The binder covers a surface of ribosomal RNA large subunit methyltransferase H, from Burkholderia ambifaria, formed mainly by a helix near the N-terminus, a helix near the C-terminus and the loop leading into each. Aromatic and aliphatic side chains make up much of this patch, with serines and charged residues alongside. The binder is a helical miniprotein of 77 residues. All structures and changes in binding described here are predictions of a computational model, not observations.

Target: MKLFILAVGHKMPGWIASGFDEYTKRMPPELRIELREIKPELRSGGRSADSVMAAERQKIEAALPKGARIVALDERGRDWTTMQLAQALPGWQQDGRDVAFVIGGADGLDPELKARADVLLRISSMTLPHGMVRVLLAEQLYRAWSITQNHPYHRA

Starting binder: SEEEEAIDFAEEILDAFKGTLSDDDRAKLLEIIKILVKNPSKSLIERMKKIVESLPDNPHLHLFFRIFIMEFSKKLQ

This is the structural model for those sequences.
Amino acid sequence: MKLFILAVGHKMPGWIASGFDEYTKRMPPELRIELREIKPELRSGGRSADSVMAAERQKIEAALPKGARIVALDERGRDWTTMQLAQALPGWQQDGRDVAFVIGGADGLDPELKARADVLLRISSMTLPHGMVRVLLAEQLYRAWSITQNHPYHRA
Amino acid sequence: SEEEEAIDFAEEILDAFKGTLSDDDRAKLLEIIKILVKNPSKSLIERMKKIVESLPDNPHLHLFFRIFIMEFSKKLQ
């Protein structure tokens, strides 16, 4: 099983990218994380949020690993604790499907993509810059793994 | 510049926490960040750590400062 993070957004400050890498590099070989950045759609020309989200959906769908379990990050998703994420990891590993976490752009994820998702997940009750969302997700995945291993990190 | 982009992103992050951070704490942290981005120093990193330790317990806010401190501590070498 491989973990993928499909994130709409690019041009992150170097120290944010380095922070993301600090957590992904700590992941064990069996839970390797691959980042796939999706170029945001331009909102210029009076484009609707729906039009932007649909165009971004097409790019996300093209980047999805075949047969992957889709975990879409959504403000209306399930409010999982780190413990609940840790409890899900063994079942996902046993299933053997790759897992793709999908992070939308500024307008969110297209409803058709959310309807395809196996899980809608809420990672934060706050609206955060999208560059920070991927860092938070990487940290949460590492913390969840540390829980499964009783590693001291999860108690920090 | 890379420095200006880092400062702009930090401002955006701090603004996302406006309900958690006082205006005074936000101003102090931003001023320290602006200096550290240009001139990393151990004393300012330690000062930032102390301010962050006094903040309300918000794991996302603390995560941001953890990665910031990690990155700029490397630049002291």
């Amino acid at each position: 099983m491989k973990l993928f993070i499909l994130a709409v957004g690019h041009k992150m400050p170097g120290w944010i990218a380095s922070g993301f890498d600090e957590y992904t590099k700590r992941m064990p070989p069996e839970l390797r994380i691959e980042l796939r950045e999706i170029k945001p759609e331009l909102r210029s020309g009076g484009r609707s949020a729906d039009s932007v989200m649909a165009a971004e959906r097409q790019k996300i769908e093209a980047a999805l690993p075949k047969g992957a379990r889709i975990v879409a990050l959504d403000e209306r998703g399930r409010d999982w604790t780190t413990m609940q994420l840790a409890q899900a990891l063994p079942g996902w590993q046993q299933d053997g499907r790759d897992v793709a976490f999908v992070i939308g752009g500024a307008d969110g994820l297209d409803p058709e993509l959310k309807a395809r998702a196996d899980v809608l997940l809420r990672i934060s009750s706050m609206t955060l810059p999208h560059g920070m969302v991927r860092v938070l997700l990487a940290e949460q995945l590492y913390r969840a793994w540390s829980i499964t291993q009783n590693h001291p990190y999860h108690r920090a | 510049s890379e420095e200006e982009e880092a400062i702009d992103f930090a401002e955006e992050i701090l603004d996302a926490f406006k309900g958690t951070l006082s205006d005074d704490d936000r101003a102090k942290l931003l001023e320290i960040i602006k200096i550290l981005v240009k001139n990393p120093s151990k004393s300012l990193i330690e000062r930032m750590k102390k301010i962050v330790e006094s903040l309300p317990d918000n794991p996302h806010l603390h995560l941001f400062f953890r990665i910031f401190i990690m990155e700029f501590s490397k630049k002291l070498q």

The binder presents its first and fourth helices. From helix 1, Phe9, Ile13 and Phe17 lie along the target's loop from Met126 to Gly131, with Phe9 also reaching Pro13, Trp15 and Ile16. From helix 4, Leu63 and Ile67 span the two target helices, several side chains meet the target's Trp15, and Lys74 forms a salt bridge with its Glu22. Each mutant is made from, and compared with, the best design so far, called the working design.

Met70Leu changes a helix 4 residue that only grazes the target's Glu22, Tyr23 and Arg26. The substitution is predicted to be tolerated, with no real gain, and is not kept. Leucine settles against Glu22, but a small nonpolar contact with a charged side chain probably offers little.

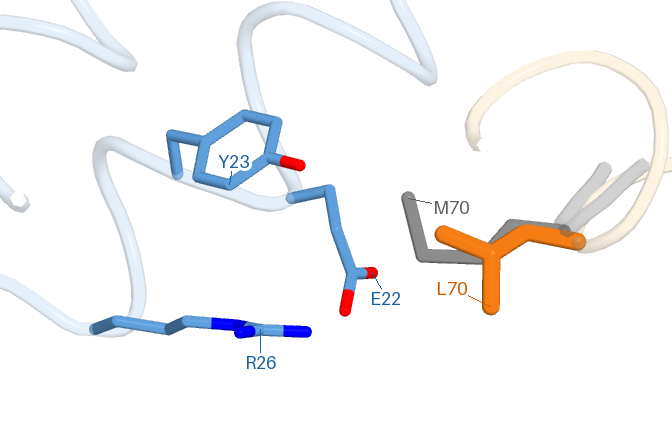
Met70Leu, with the old side chain in gray, the new one in orange, and target Glu22, Tyr23 and Arg26 in blue. In every panel, a dashed line is a polar contact in that particular model; the text goes by what most predictions agree on, which may be fewer bonds.

Leu63Ile moves the branch point of a side chain resting on the target's Tyr23, Met132, Leu136 and Glu139. Computed binding stays about level, so leucine remains. Isoleucine holds on to Leu136 and Glu139 but gives up the others. New contacts elsewhere, including binder Phe9 against target Met132, may make up the difference.

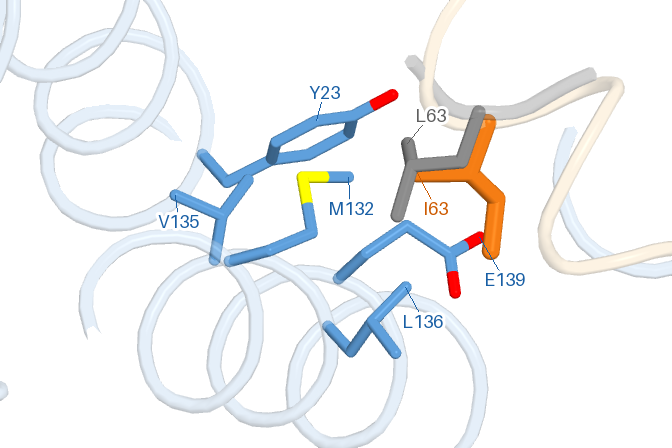
Leu63Ile among target Tyr23, Met132, Val135, Leu136 and Glu139.

Asn58Met lies in the binder loop before helix 4, where asparagine brushes the target's Met126. The mutant is neither superior nor inferior by the score and is set aside. Methionine finds no lasting partner on the target, so its added nonpolar surface apparently goes unused.

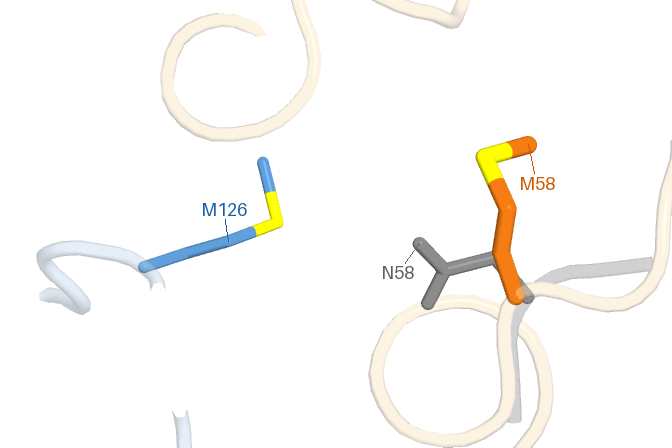
Asn58Met near target Met126.

Phe68Trp enlarges a helix 4 ring that lies against the target's Trp15. This is predicted to be tolerated but brings no advantage, and phenylalanine stays. The indole also meets Trp15. Binder Ala16 gains contact with target Leu128 and Pro129, while binder Leu63 leaves Met132 and Leu136, which suggests a roughly even trade.

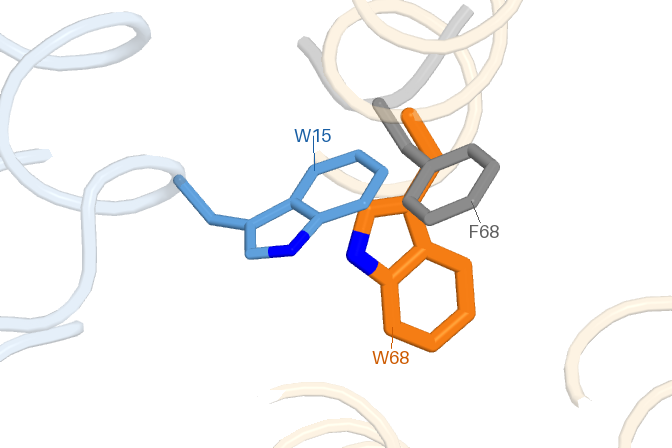
Phe68Trp beside target Trp15.

Phe64Leu removes a helix 4 ring that touches both Trp15 and Met132 of the target. Computed binding goes down, and the starting sequence remains the working design. Leucine reaches only Met132, and binder His60 exchanges its hydrogen bond to target Ser124 for one to the backbone of Ile123. The smaller side chain probably fills the space between the two target helices less well.

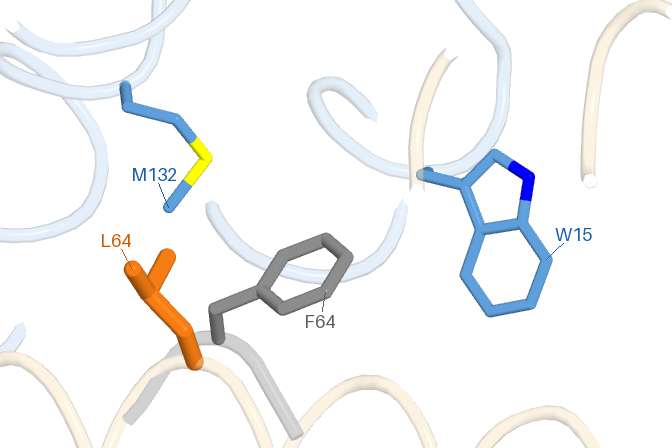
Phe64Leu with target Trp15 and Met132.

Phe68Val + Glu71Tyr alters two residues a turn apart on helix 4, both in contact with the target's Trp15. The pair is far superior by the score and becomes the working design. Val68 still touches Trp15, while Tyr71 covers both Trp15 and Gly14. Binder Ile33 now reaches Trp15 too, though Phe64 loses that contact. Glycine leaves backbone exposed for a flat ring to lie on, and valine may let the tryptophan sit deeper in the binder, but this mutant alone cannot divide the credit.

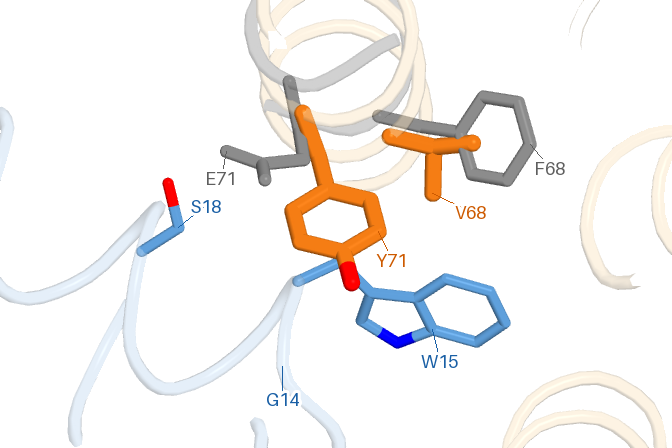
Phe68Val + Glu71Tyr with target Gly14, Trp15 and Ser18.

His60Glu changes a residue early in helix 4 that hydrogen bonds to the target's Ser124 and leans on Leu136. It is expected to help slightly and is carried forward. Glutamate keeps the same partners and the hydrogen bond. A carboxylate may be a better acceptor for the serine hydroxyl, but the contacts themselves do not explain the small gain.

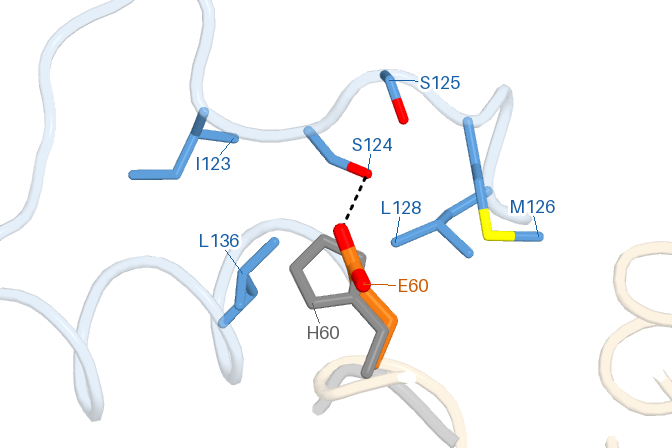
His60Glu next to target Ser124, Met126, Leu128 and Leu136.

Val68Phe restores the original ring where valine touches the target's Trp15, leaving binder Tyr71 in place. The reversal is computed to be unfavorable, so valine stays. Phenylalanine still meets Trp15, but binder Ala6, Ala10 and Ile33 all lose contact with it. A large side chain here seems to hold the tryptophan away from the rest of the binder, and the comparison shows that valine contributes in its own right in this background.

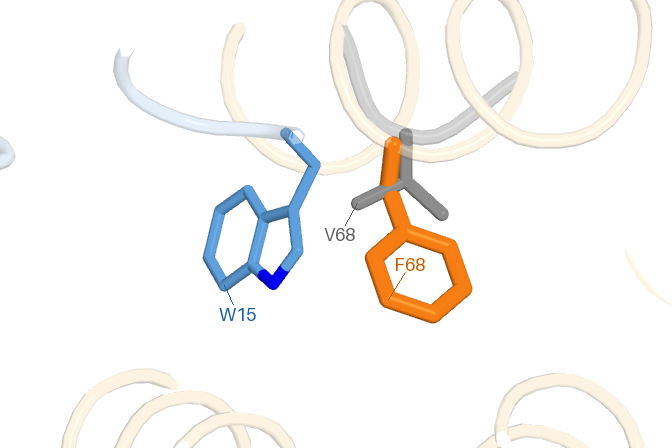
Val68Phe against target Trp15.

Arg66Ile + Val68Lys replaces a helix 4 arginine that hydrogen bonds to the target's Tyr23 and sits near the like charge of Arg143, together with the valine against target Trp15. The pair is predicted to be severely damaging and is dropped. The model cannot place this binder reliably, so no new contacts can be read. A charge in the nonpolar space around Trp15 is a plausible cause, though losing the arginine's hydrogen bond may also matter.

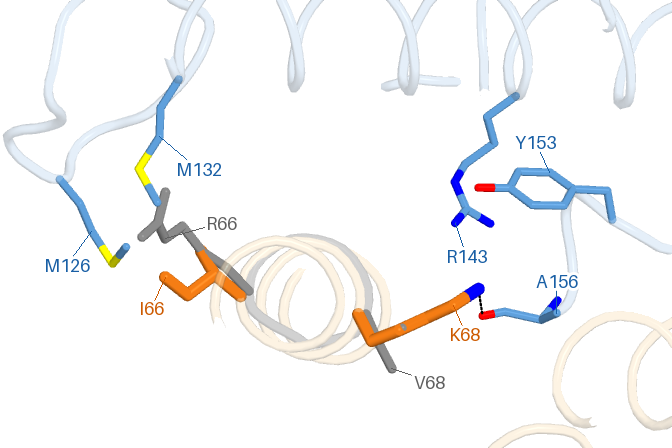
Arg66Ile + Val68Lys, with the earlier binder overlaid on the mutant's pose, and target Met126, Met132, Arg143, Tyr153 and Ala156.

Phe9Leu + Leu63Thr shrinks a residue on each contact helix. Phe9 touches the target's Pro13, Trp15, Ile16 and Gly131, and Leu63 touches its Tyr23, Met132, Val135, Leu136 and Glu139. The mutant is inferior by the score and is not retained. Leu9 keeps most of the ring's partners, exchanging Gly131 for Pro129, whereas Thr63 holds only Leu136 and Glu139. Binder Ile33 and Phe72 also come away from Trp15. Thinner nonpolar packing is the likely cost, and either substitution could be responsible.

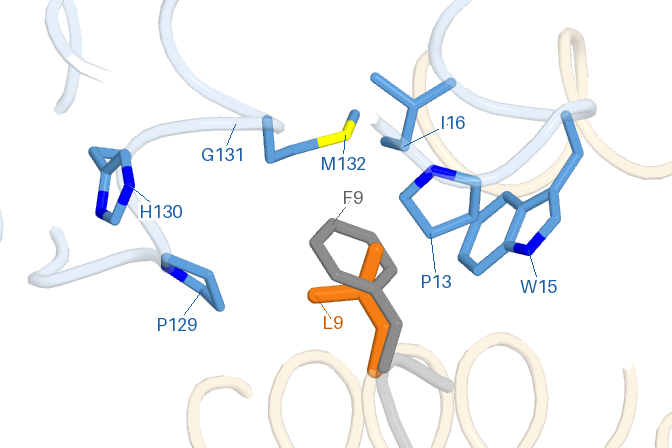
Phe9Leu among target Pro13, Trp15, Ile16, Pro129 and Gly131.

Glu60Phe puts a ring in place of the carboxylate that hydrogen bonds to the target's Ser124, beside Leu136. This is expected to hurt, and glutamate is retained. Phenylalanine spreads over Ser124, Met126, Leu128 and Leu136, but the hydrogen bond is gone, and binder Ala6, Ile33 and Phe72 lose touch with target Trp15. Bulk at this end may shift the binder enough to loosen the other.

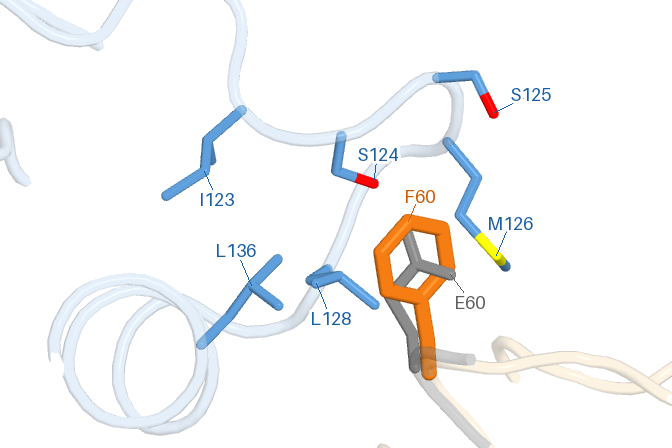
Glu60Phe alongside target Ser124, Met126, Leu128 and Leu136.

Phe64Ile + Val68Phe moves an aromatic ring one turn along helix 4. In the working design both positions touch the target's Trp15, and Phe64 also touches Met132. Computed binding goes down sharply, and neither substitution is kept. Ile64 meets only Met132, and although Phe68 touches Trp15, binder Ala6, Ala10 and Ile33 no longer do. This resembles the earlier losses from Phe64Leu and Val68Phe combined, suggesting that a ring at 68 cannot stand in for one at 64.

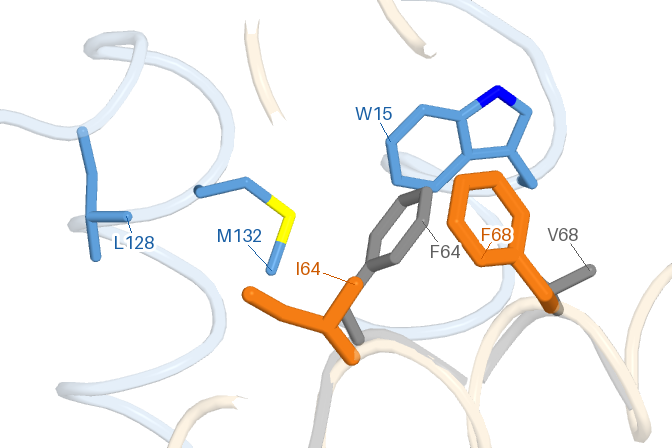
Phe64Ile + Val68Phe with target Trp15, Leu128 and Met132.

Phe9Tyr + Leu63Tyr adds a hydroxyl to the ring lying on the target's Pro13, Trp15, Ile16 and Gly131, and enlarges the leucine between target Tyr23 and the helix carrying Met132. The combination is computed to be strongly unfavorable and is discarded. Tyr9 hydrogen bonds to the backbone of Met132, and Tyr63 to that of Val135 and Leu136, but target Tyr23 loses both its contact with position 63 and its bond to binder Arg66. Helical backbone is largely hydrogen bonded already, so the new bonds may not repay the burial of the hydroxyls and the added bulk.

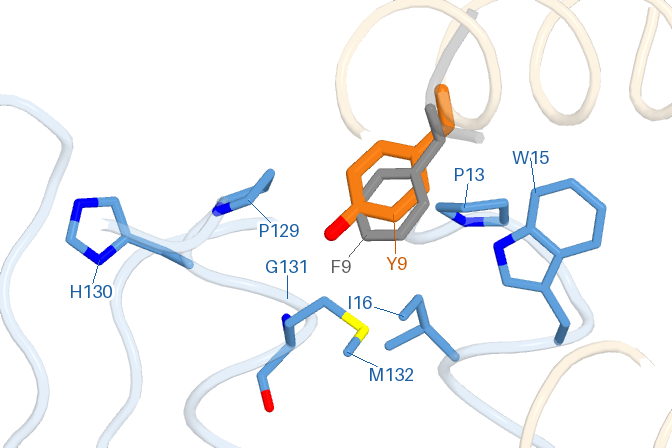
Phe9Tyr with target Pro13, Trp15, Ile16, Pro129 and Met132.

Ile13Asp places a charge on helix 1, where isoleucine rests on the target's Pro129 and Met132. The substitution is predicted to be highly advantageous and joins the working design. Aspartate stays against Pro129 and forms a hydrogen bond with target Trp15, presumably at the indole NH. Binder Ala16 gains target Leu128 and Pro129, and Phe9 gains Met12 while leaving Ile16. Giving the tryptophan a polar partner within nonpolar surroundings probably accounts for much of the gain, outweighing the packing that is lost.

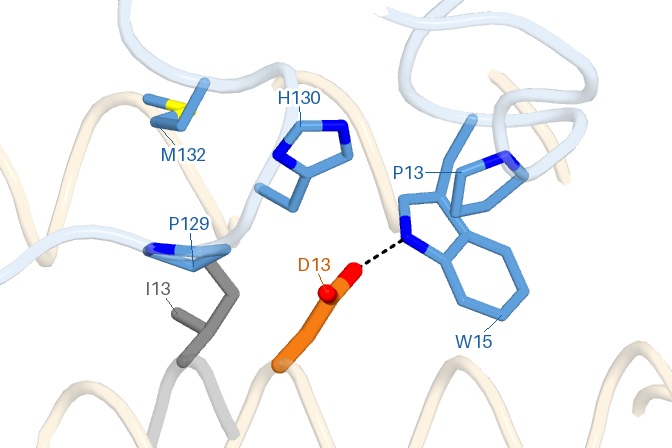
Ile13Asp among target Pro13, Trp15, Pro129, His130 and Met132.

Thr20Phe + Glu60Ser changes a loop threonine that skims the target's Met126 and the glutamate that bonds to Ser124 and now lies on Met126 and Leu128. Computed binding hardly moves, so the working design is unchanged. Phe20 makes firmer contact with Met126, while Ser60 loses the hydrogen bond and only grazes the target. A gain may offset a loss, or both effects may be small.

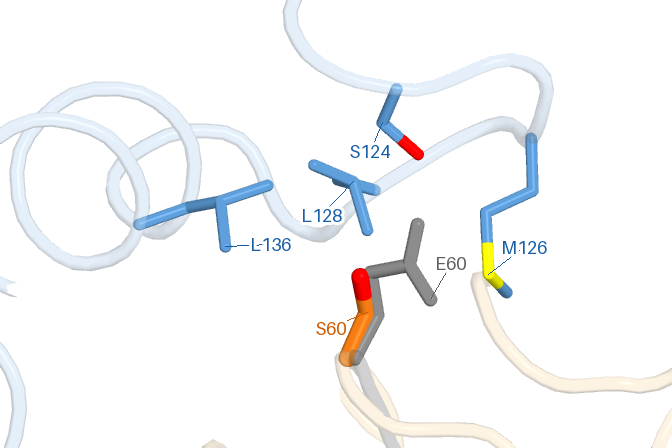
Glu60Ser near target Ser124, Met126, Leu128 and Leu136.

Val68Trp + Met70Tyr introduces two aromatics on helix 4, where valine touches the target's Trp15 and methionine its Glu22. By the score this mutant is far inferior, and it is not kept. Tyr70 hydrogen bonds to target Tyr23 and Arg26, and Trp68 meets Trp15, but binder Ala10 leaves Trp15 and Asp13 loses its hydrogen bond to it. Crowding at 68 would fit the Val68Phe result; Phe68Trp was perhaps neutral because it exchanged one large ring for another. A cost from Tyr70 cannot be excluded.

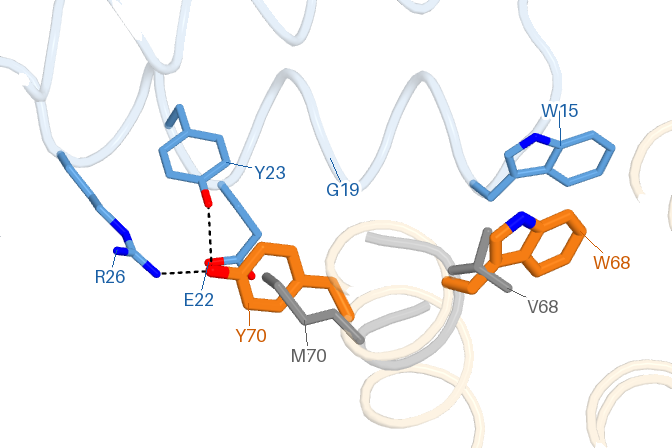
Val68Trp + Met70Tyr with target Trp15, Gly19, Glu22, Tyr23 and Arg26.

Glu60Gly + Val68Trp removes the side chain that engages the target's Ser124, Met126 and Leu128, and enlarges the valine beside target Trp15. The pair is expected to hurt greatly and is left out. Glycine makes only faint contact with Leu128 and Met132. Trp68 touches Trp15, while binder Phe9 and Ala10 cease to. Bulk at 68 is again suspect, but glycine also forfeits a hydrogen bond and tends to destabilize helices.

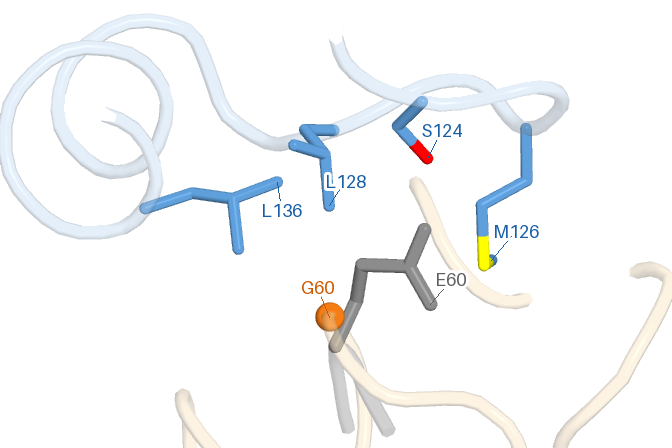
Glu60Gly with target Ser124, Met126, Leu128 and Leu136.

The best design overall carries Ile13Asp + His60Glu + Phe68Val + Glu71Tyr. It is far superior to the start by the score, and its interface is predicted with confidence.

Final binder: SEEEEAIDFAEEDLDAFKGTLSDDDRAKLLEIIKILVKNPSKSLIERMKKIVESLPDNPELHLFFRIVIMYFSKKLQ

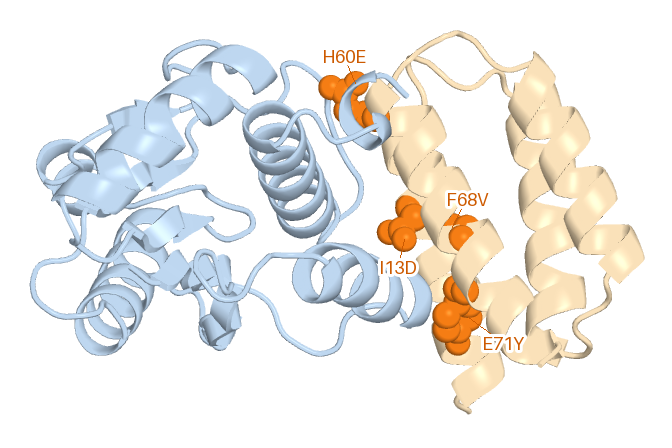
The final complex, with the target in pale blue, the binder in pale orange and the side chains that differ from the start as orange spheres.

The predictions favor a binder that fits closely around the target's Trp15. Binder Phe9, Ala10, Phe64, Val68, Tyr71 and Phe72 surround it, and Asp13 supplies a short hydrogen-bond acceptor. Position 64 does better with phenylalanine than with a smaller aliphatic residue, whereas position 68 does best with small, nonpolar valine. Tyrosine at 71 extends the cover to target Gly14, although its introduction is tested only together with Val68.

Around this center, the favored design lays Ala16 and Phe17 on the target loop from Met126 to Pro129, and spans the target helices with aliphatic residues at 63 and 67, isoleucine being tolerated in place of Leu63. Glutamate at 60, bonded to target Ser124, is mildly preferred to histidine, and Lys74 pairs with target Glu22. The single substitutions at 58 and 70 make little difference.

The predictions disfavor large rings at 68, phenylalanine at 60 and loss of the ring at 64. On the evidence of paired substitutions only, they also argue against lysine at 68, glycine at 60, and either shrinking positions 9 and 63 together or making both tyrosine. Added contacts elsewhere are not expected to help when they come at the expense of the fit around the target's Trp15.